# Designing a minibinder against a hydratase

Our target is a hydratase from Pseudomonadota: MNTKRIPHGLMYEDFEPGRRFRHHWARTFSDADASAYSAMTMQYNPIYFSAPHATSAGYDGIPVHPMFVFATAVGLSVEDLSEAGGPFLGVEDVVFKKPVYPGDTICAHSLVASRRATESRPGWGVVEWHTTALNQRGETVIEFRRRNLSRMRLAPQHVVS

We start from this binder: STLKERIEEFLKGIPDEEIRQKAMKSAEKLVENNKDMKFDDQLLDVIKIIIFINFGFFFFFFFNS

Predicted starting complex, target first:
């Protein structure tokens, strides 16, 4: 039997609409991670560096920046959804349902919302996923839809000698 | 100034009117979906990042170089 090179990760044909993924890993946010994100992105809103200001704004303390939560939720999904590669096309319907604080852990799950072939990019299709992240208390913290191009597999018959 | 006016000012960096209108609709959805973010500066920061992720290459930048 000849060994063939097989792409790693899931591809267009694996993303039947309605398919669900519980992503394997979870991420705990540390104080250091949250502070580093805000410093590196130059976030000057006082809720990200002053606990009294965050408390007066209705938070329980300095929250993790919502876009760091978003980026983490995307990152938790990559192994299942986009490890095989493919250009990011956009994100829609982002809802931040609950604040995330240092010490919290999030996990994520996704649903294949739709897929379609495109003639403008032969060998690729558009896949849309709906991703939800939950904290350690089972509460949803963020939801969003993400679209990528996903590569289609080549048929094995045309490459077999 | 209102949150809407601040969003409109940010979107003036997109010169194409059709793309700017799409970005404004996207921002309006973000406001509607995130009403519990009562601190306008926080929500505006999130809106700017998400709009840049989705539409960033349409922003017009002048450099005198």
């Amino acid at each position: 039997m000849n060994t063939k090179r097989i792409p790693h990760g899931l591809m267009y044909e694996d993303f039947e609409p309605g398919r669900r993924f519980r992503h394997h890993w979870a991420r705990t946010f540390s104080d250091a991670d949250a502070s580093a994100y805000s410093a590196m992105t130059m976030q000057y809103n006082p809720i990200y560096f002053s606990a009294p200001h965050a408390t007066s704004a209705g938070y329980d303390g300095i929250p993790v920046h919502p876009m760091f939560v978003f980026a983490t939720a995307v990152g938790l999904s990559v192994e299942d959804l986009s490890e095989a590669g493919g250009p990011f096309l956009g994100v829609e319907d982002v809802v931040f349902k609950k604040p995330v604080y240092p010490g919290d852990t999030i996990c994520a799950h996704s649903l294949v919302a739709s897929r379609r072939a495109t003639e403008s990019r032969p060998g690729w299709g558009v896949v849309e996923w709906h991703t939800t992240a939950l904290n350690q208390r089972g509460e949803t913290v963020i939801e969003f839809r993400r679209r990528n191009l996903s590569r289609m597999r080549l048929a094995p018959q045309h490459v077999v000698s | 100034s209102t949150l809407k006016e601040r969003i409109e000012e940010f979107l003036k960096g997109i010169p194409d009117e059709e793309i700017r209108q799409k970005a404004m609709k996207s921002a309006e959805k973000l406001v509607e979906n995130n009403k519990d973010m009562k601190f306008d500066d926080q929500l505006l920061d999130v809106i700017k990042i998400i709009i840049f992720i989705n539409f960033g290459f349409f922003f017009f930048f002048f450099f005198n170089s």

Every structure here is computed, and every effect comes from comparing predicted interfaces rather than from measurement.

## Helix 3 and the loop before it

Trial 1 makes three edits to the binder: V31I, F39S and I50L. V31, in helix 2, has no lasting target contact; F39, in the loop, rests on target I47; and I50, in helix 3, lies against target M67 and V94. The variant scores above the start and becomes the parent sequence, the one we edit and compare against.

L50 keeps both hydrophobic partners, S39 only grazes the target, and I31 stays clear. Elsewhere, binder K38 gains packing on target G58 and Y59, and binder Q42 on target Y48, while binder M37 leaves target P66. The loop may be settling better, though we cannot credit any single edit.

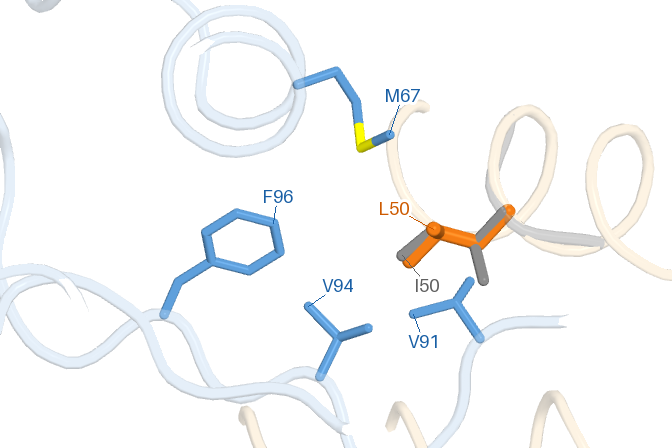
I50L, with the old side chain in gray, the new one in orange, and target M67, V91, V94 and F96 in blue. These views use one predicted model apiece and draw its polar contacts as dashes; only those that persist from model to model count as bonds in the text.

Trial 2 combines K38F, D45E and I49G. K38 lies against target G58 and Y59; in helix 3, D45 brushes target Q43 and I49 leans on target M67. The predicted effect is positive, and all three edits join the parent sequence.

F38 now meets target P66 and F96, and binder M37 gains target K97, K98 and P99. E45 has no stable contact, G49 hardly reaches target M67, and binder V46 loses that partner. An aromatic ring suits proline and phenylalanine surfaces, so the new packing plausibly outweighs these losses, but the edits are not tested separately.

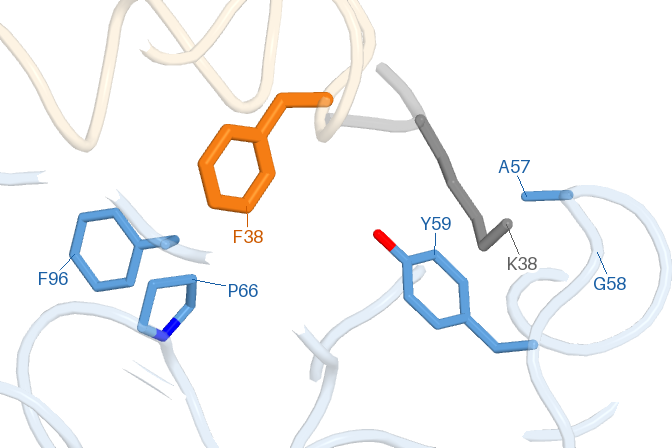
K38F beside target G58, Y59, P66 and F96.

## The polar contacts and the patch around target V94

Trial 3 brings K29L, N34D and Q42E. In helix 2, K29 forms a salt bridge with target D93, and N34 hydrogen-bonds to the backbone of target V94 and F96. In helix 3, Q42 packs against target I47, Y48 and Y59, hydrogen-bonding to both tyrosines. This variant is predicted to bind far more weakly than the parent sequence, and it has no reliable placement on the target. Leucine cannot form a salt bridge, and carboxylates cannot donate hydrogen bonds as amides do, so several polar links probably suffer together.

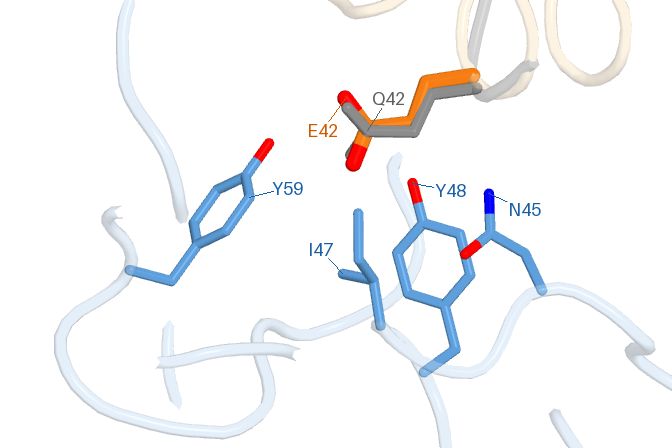
Q42E laid onto the parent's pose, near target I47, Y48 and Y59.

In trial 4 we have F38Y, D41G and L50E. F38 touches target P66 and F96, D41 skims target N45, and L50 sits among target M67, F70 and V94. The result scores far below the parent sequence, with no dependable bound structure. Burying a charge in that hydrophobic patch is a likely cost, and glycine may also loosen helix 3.

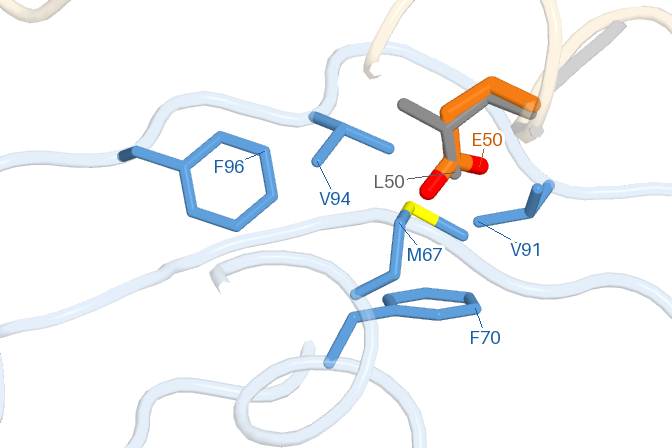
L50E overlaid on the parent's pose, among target M67, F70 and V94.

Trial 5 puts L50E with Q42R and N54G. These replace the leucine on that patch, the glutamine bonded to the target tyrosines, and a helix 3 asparagine that packs against target V91 and hydrogen-bonds to its backbone. The combination is predicted to weaken binding greatly. We have no trustworthy contacts to inspect, but glycine offers no side chain, and arginine may fit poorly where glutamine sits.

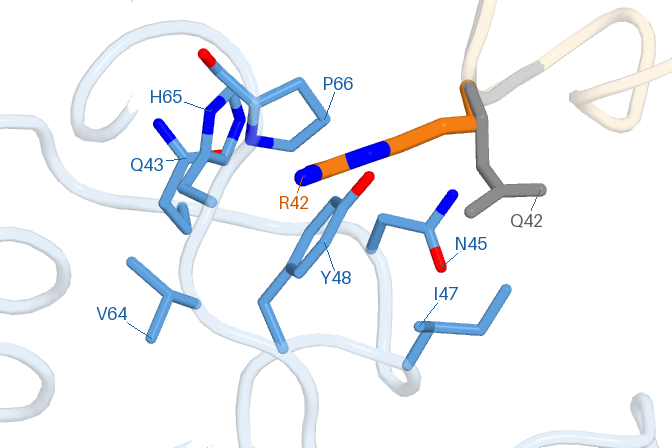
Q42R placed on the parent's pose, near target N45, I47, Y48 and P66.

Trial 6 tries S26T, N33D and F58H. S26 grazes target E92, N33 rests on target V95, and F58 has no steady partner. The predicted effect is neutral, so the parent sequence stays. D33 still touches V95, although it sits near the like charge of target D93, and neither T26 nor H58 holds a contact. These positions appear tolerant.

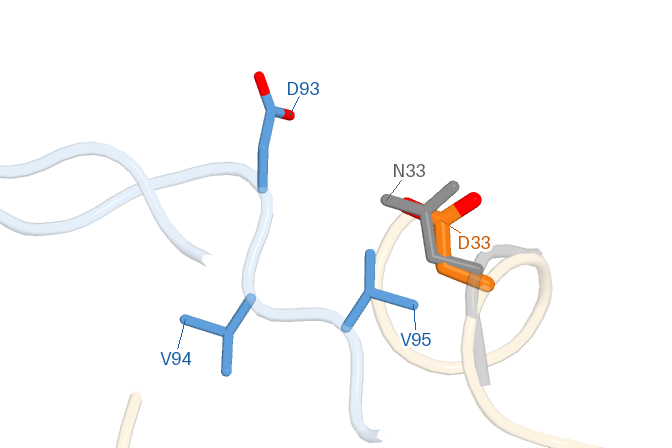
N33D alongside target D93, V94 and V95.

Trial 7 makes N34Y, L50E and N54T, changing both asparagines that bond to the target backbone and the leucine on target M67, F70 and V94. This is expected to be a much weaker binder, and its position on the target is unresolved. Beyond the charge at 50, tyrosine and threonine probably cannot reproduce the amides' bonding geometry.

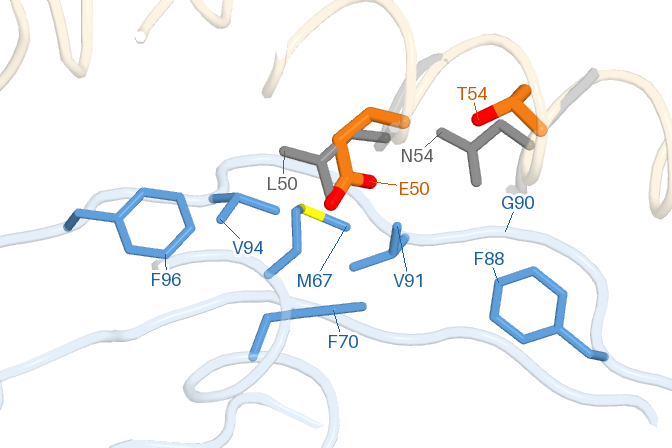
L50E and N54T superimposed on the parent's pose, with target M67, F70, V91 and V94.

Trial 8 carries F38M, Q42E and L50M. On the target, F38 meets P66 and F96, Q42 bonds to Y48 and Y59, and L50 covers the hydrophobic patch. The variant scores below the parent sequence.

Both methionines keep their predecessors' partners. E42 retains target I47 and Y59 but loses its packing and hydrogen bond with Y48. That loss may explain the decline, though the flexible methionines could contribute. Notice, too, that Q42E can appear in a well-defined complex, so it probably does not account for trial 3 alone.

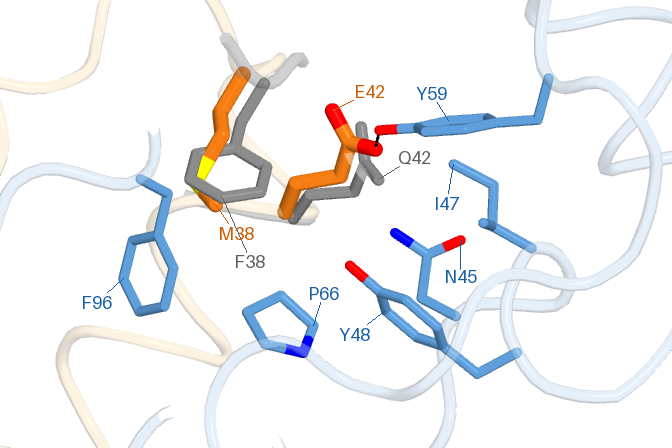
Q42E and F38M with target I47, Y48, Y59, P66 and F96.

## Along the target from F88 to F96

Trial 9 introduces K29E, V46A and N54D. K29 pairs with target D93, V46 in helix 3 rests on target P66 and F96, and N54 bonds to target V91. The predicted effect is strongly negative, and no convincing complex emerges. Repulsion from D93, thinner packing and a missing hydrogen-bond donor could each play a part.

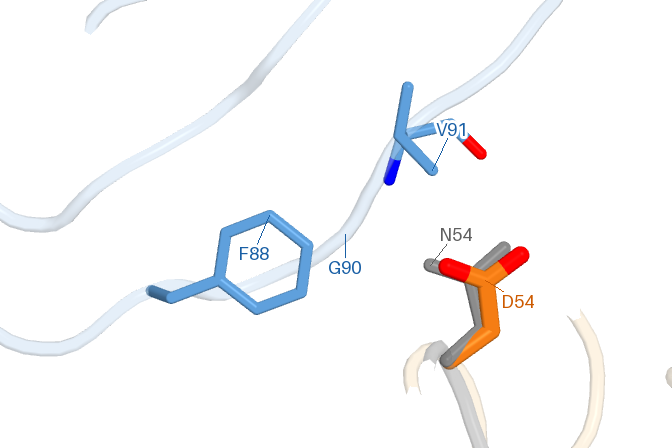
N54D laid onto the parent's pose, beside target F88, G90 and V91.

For trial 10, take K29V, Q42E and L50R. The old residues hold target D93, the two target tyrosines and the hydrophobic patch, respectively. This variant is predicted to bind much more weakly, with no settled placement. It suggests that a positive charge suits the patch no better than a negative one, although the other edits cloud that reading.

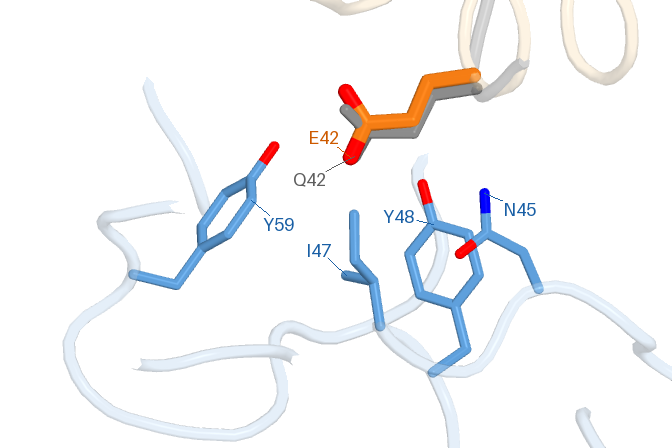
Q42E overlaid on the parent's pose, with target N45, I47, Y48 and Y59.

Trial 11 uses N34Y, V46L and N54L. The asparagines bond to the target backbone, and V46 touches target P66 and F96. It scores far below the parent sequence and gives no credible bound arrangement. Here binder L50 is intact, so hydrophobic packing seems unable to make up for losing both amides.

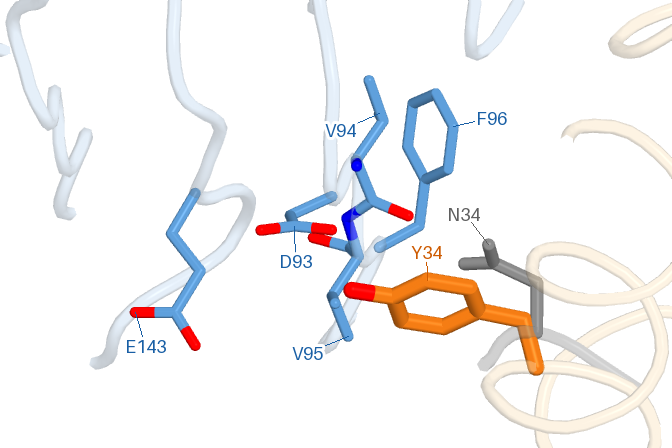
N34Y set on the parent's pose, near target D93, V94, V95 and F96.

Trial 12 makes N34D, I53K and N54V, changing the same backbone-bonding pair and a helix 3 isoleucine that lies against target F70 and F88. The edits are predicted to weaken binding sharply, leaving the contacts uncertain. Both amides are gone, and lysine presumably makes a poor replacement on a nonpolar surface.

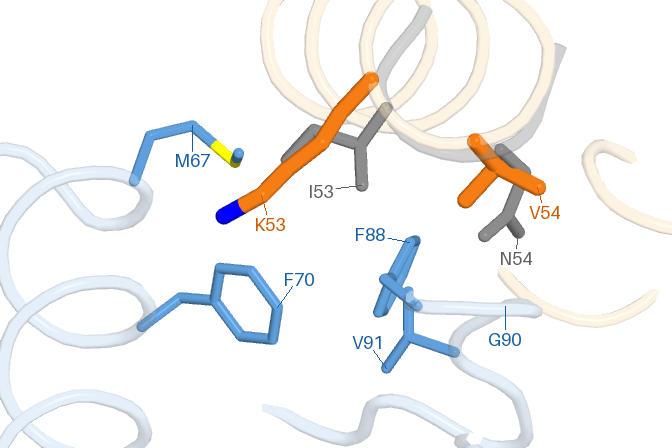
N54V and I53K placed on the parent's pose, with target F70, F88 and V91.

Trial 13 gives us N34S, Q42E and I53P. On the target, N34 bonds to V94 and F96, Q42 bonds to the tyrosines, and I53 touches F70 and F88. We expect a far weaker binder, and no firm binding mode is found. Serine may be too short to bridge the backbone groups, and proline probably distorts helix 3.

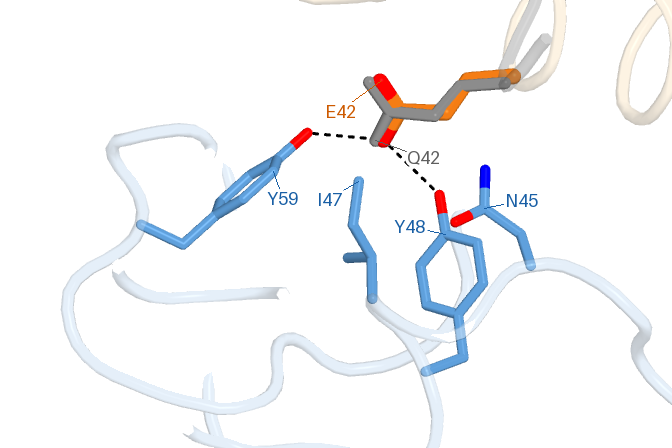
Q42E near target N45, I47, Y48 and Y59.

## Around target P66, M67 and F96

Trial 14 combines S26Q, L44F and V46I. S26 lightly touches target E92, L44 has no regular contact, and V46 sits on target P66 and F96. The variant scores about level with the parent sequence and is not carried forward. I46 keeps the same partners, consistent with a conservative swap, and F44 stays off the target. Q26 gains a hydrogen bond to E92; the contacts do not explain why no benefit follows.

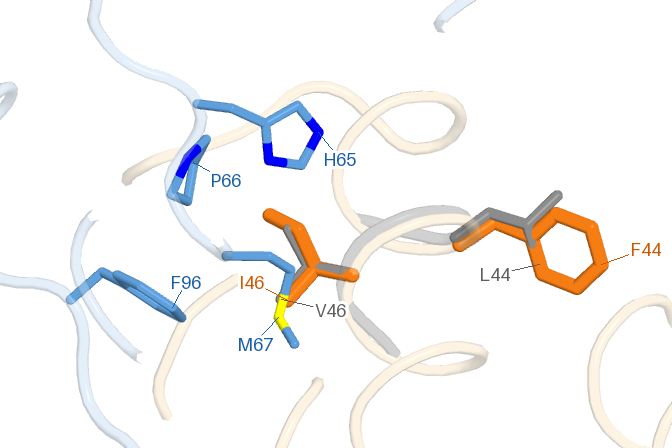
V46I and L44F with target H65, P66, M67 and F96.

In trial 15, the edits are Q42D, L50N and N54K, at the helix 3 residues facing the target's tyrosines, hydrophobic patch and V91. The predicted effect is large and negative, with no reliable complex. Aspartate may fall short of the tyrosines, asparagine is probably too polar for the patch, and lysine is unlikely to copy N54's bond.

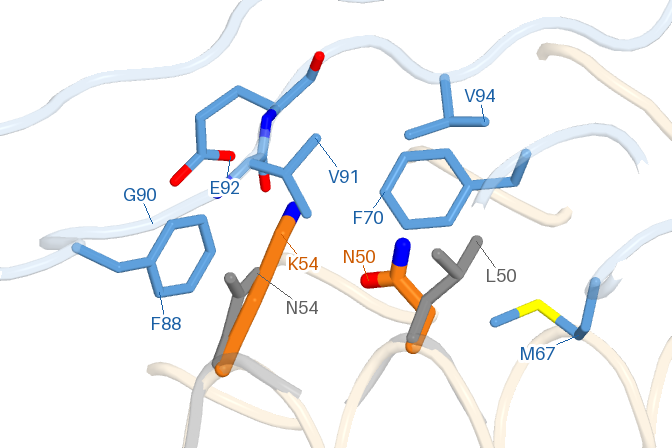
L50N and N54K superimposed on the parent's pose, among target M67, F70, V91 and V94.

Trial 16 makes L30F, N33Q and F38Y. L30, in helix 2, just reaches target V94; N33 rests on target V95; and F38 meets target P66 and F96. Predicted binding is essentially unchanged, and we keep the parent sequence.

F30 packs against target V94 and F96, Q33 adds a hydrogen bond to target D93, and Y38 keeps both partners. Binder L50, however, loses target F70, which may offset the gains. Since F38Y is tolerated here, it is an unlikely cause of the drop in trial 4.

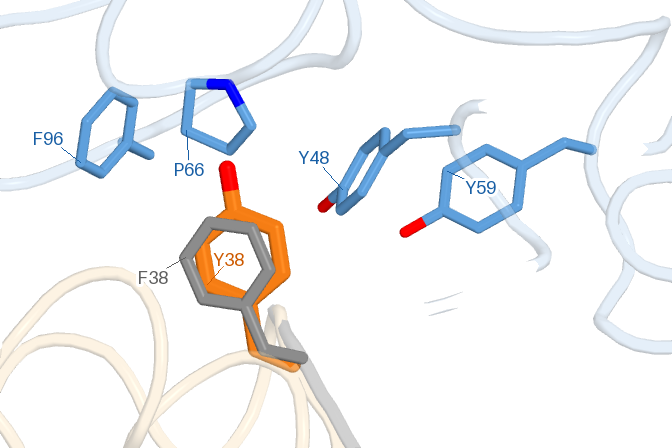
F38Y beside target Y48, Y59, P66 and F96.

## The interface as a whole

The best design comes from trial 2, carries V31I, K38F, F39S, D45E, I49G and I50L, and is predicted to bind far more tightly than the start, with a confidently modelled interface.

Here is its sequence: STLKERIEEFLKGIPDEEIRQKAMKSAEKLIENNKDMFSDDQLLEVIKGLIFINFGFFFFFFFNS

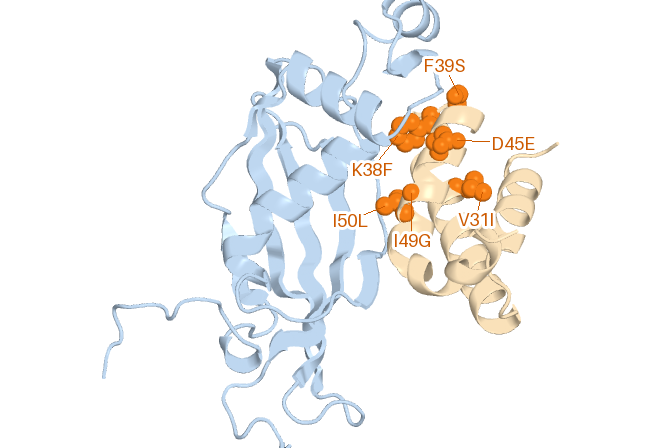
The whole final complex, with the target pale blue, the binder pale orange, and side chains that differ from the start as orange spheres.

So what does this target want? The predictions favor hydrophobic binder side chains on its nonpolar surfaces: leucine at 50 against target M67, F70 and V94; isoleucine at 53 against target F70 and F88; and an aromatic ring at 38, with valine or isoleucine at 46, against target P66 and F96. Binder M37 extends this packing along target F96 to P99.

Around that packing, they favor neutral amides: binder N34 and N54 for the target backbone, and Q42 for target Y48 and Y59. Binder K29 adds a salt bridge to target D93.

They disfavor combinations that put charged or polar residues at 50, put lysine or proline at 53, or replace those amides or K29. Extra hydrogen bonds from 26 or 33 come with no clear predicted gain. Because the edits always arrive in groups, we should trust this overall pattern more than the verdict on any one residue.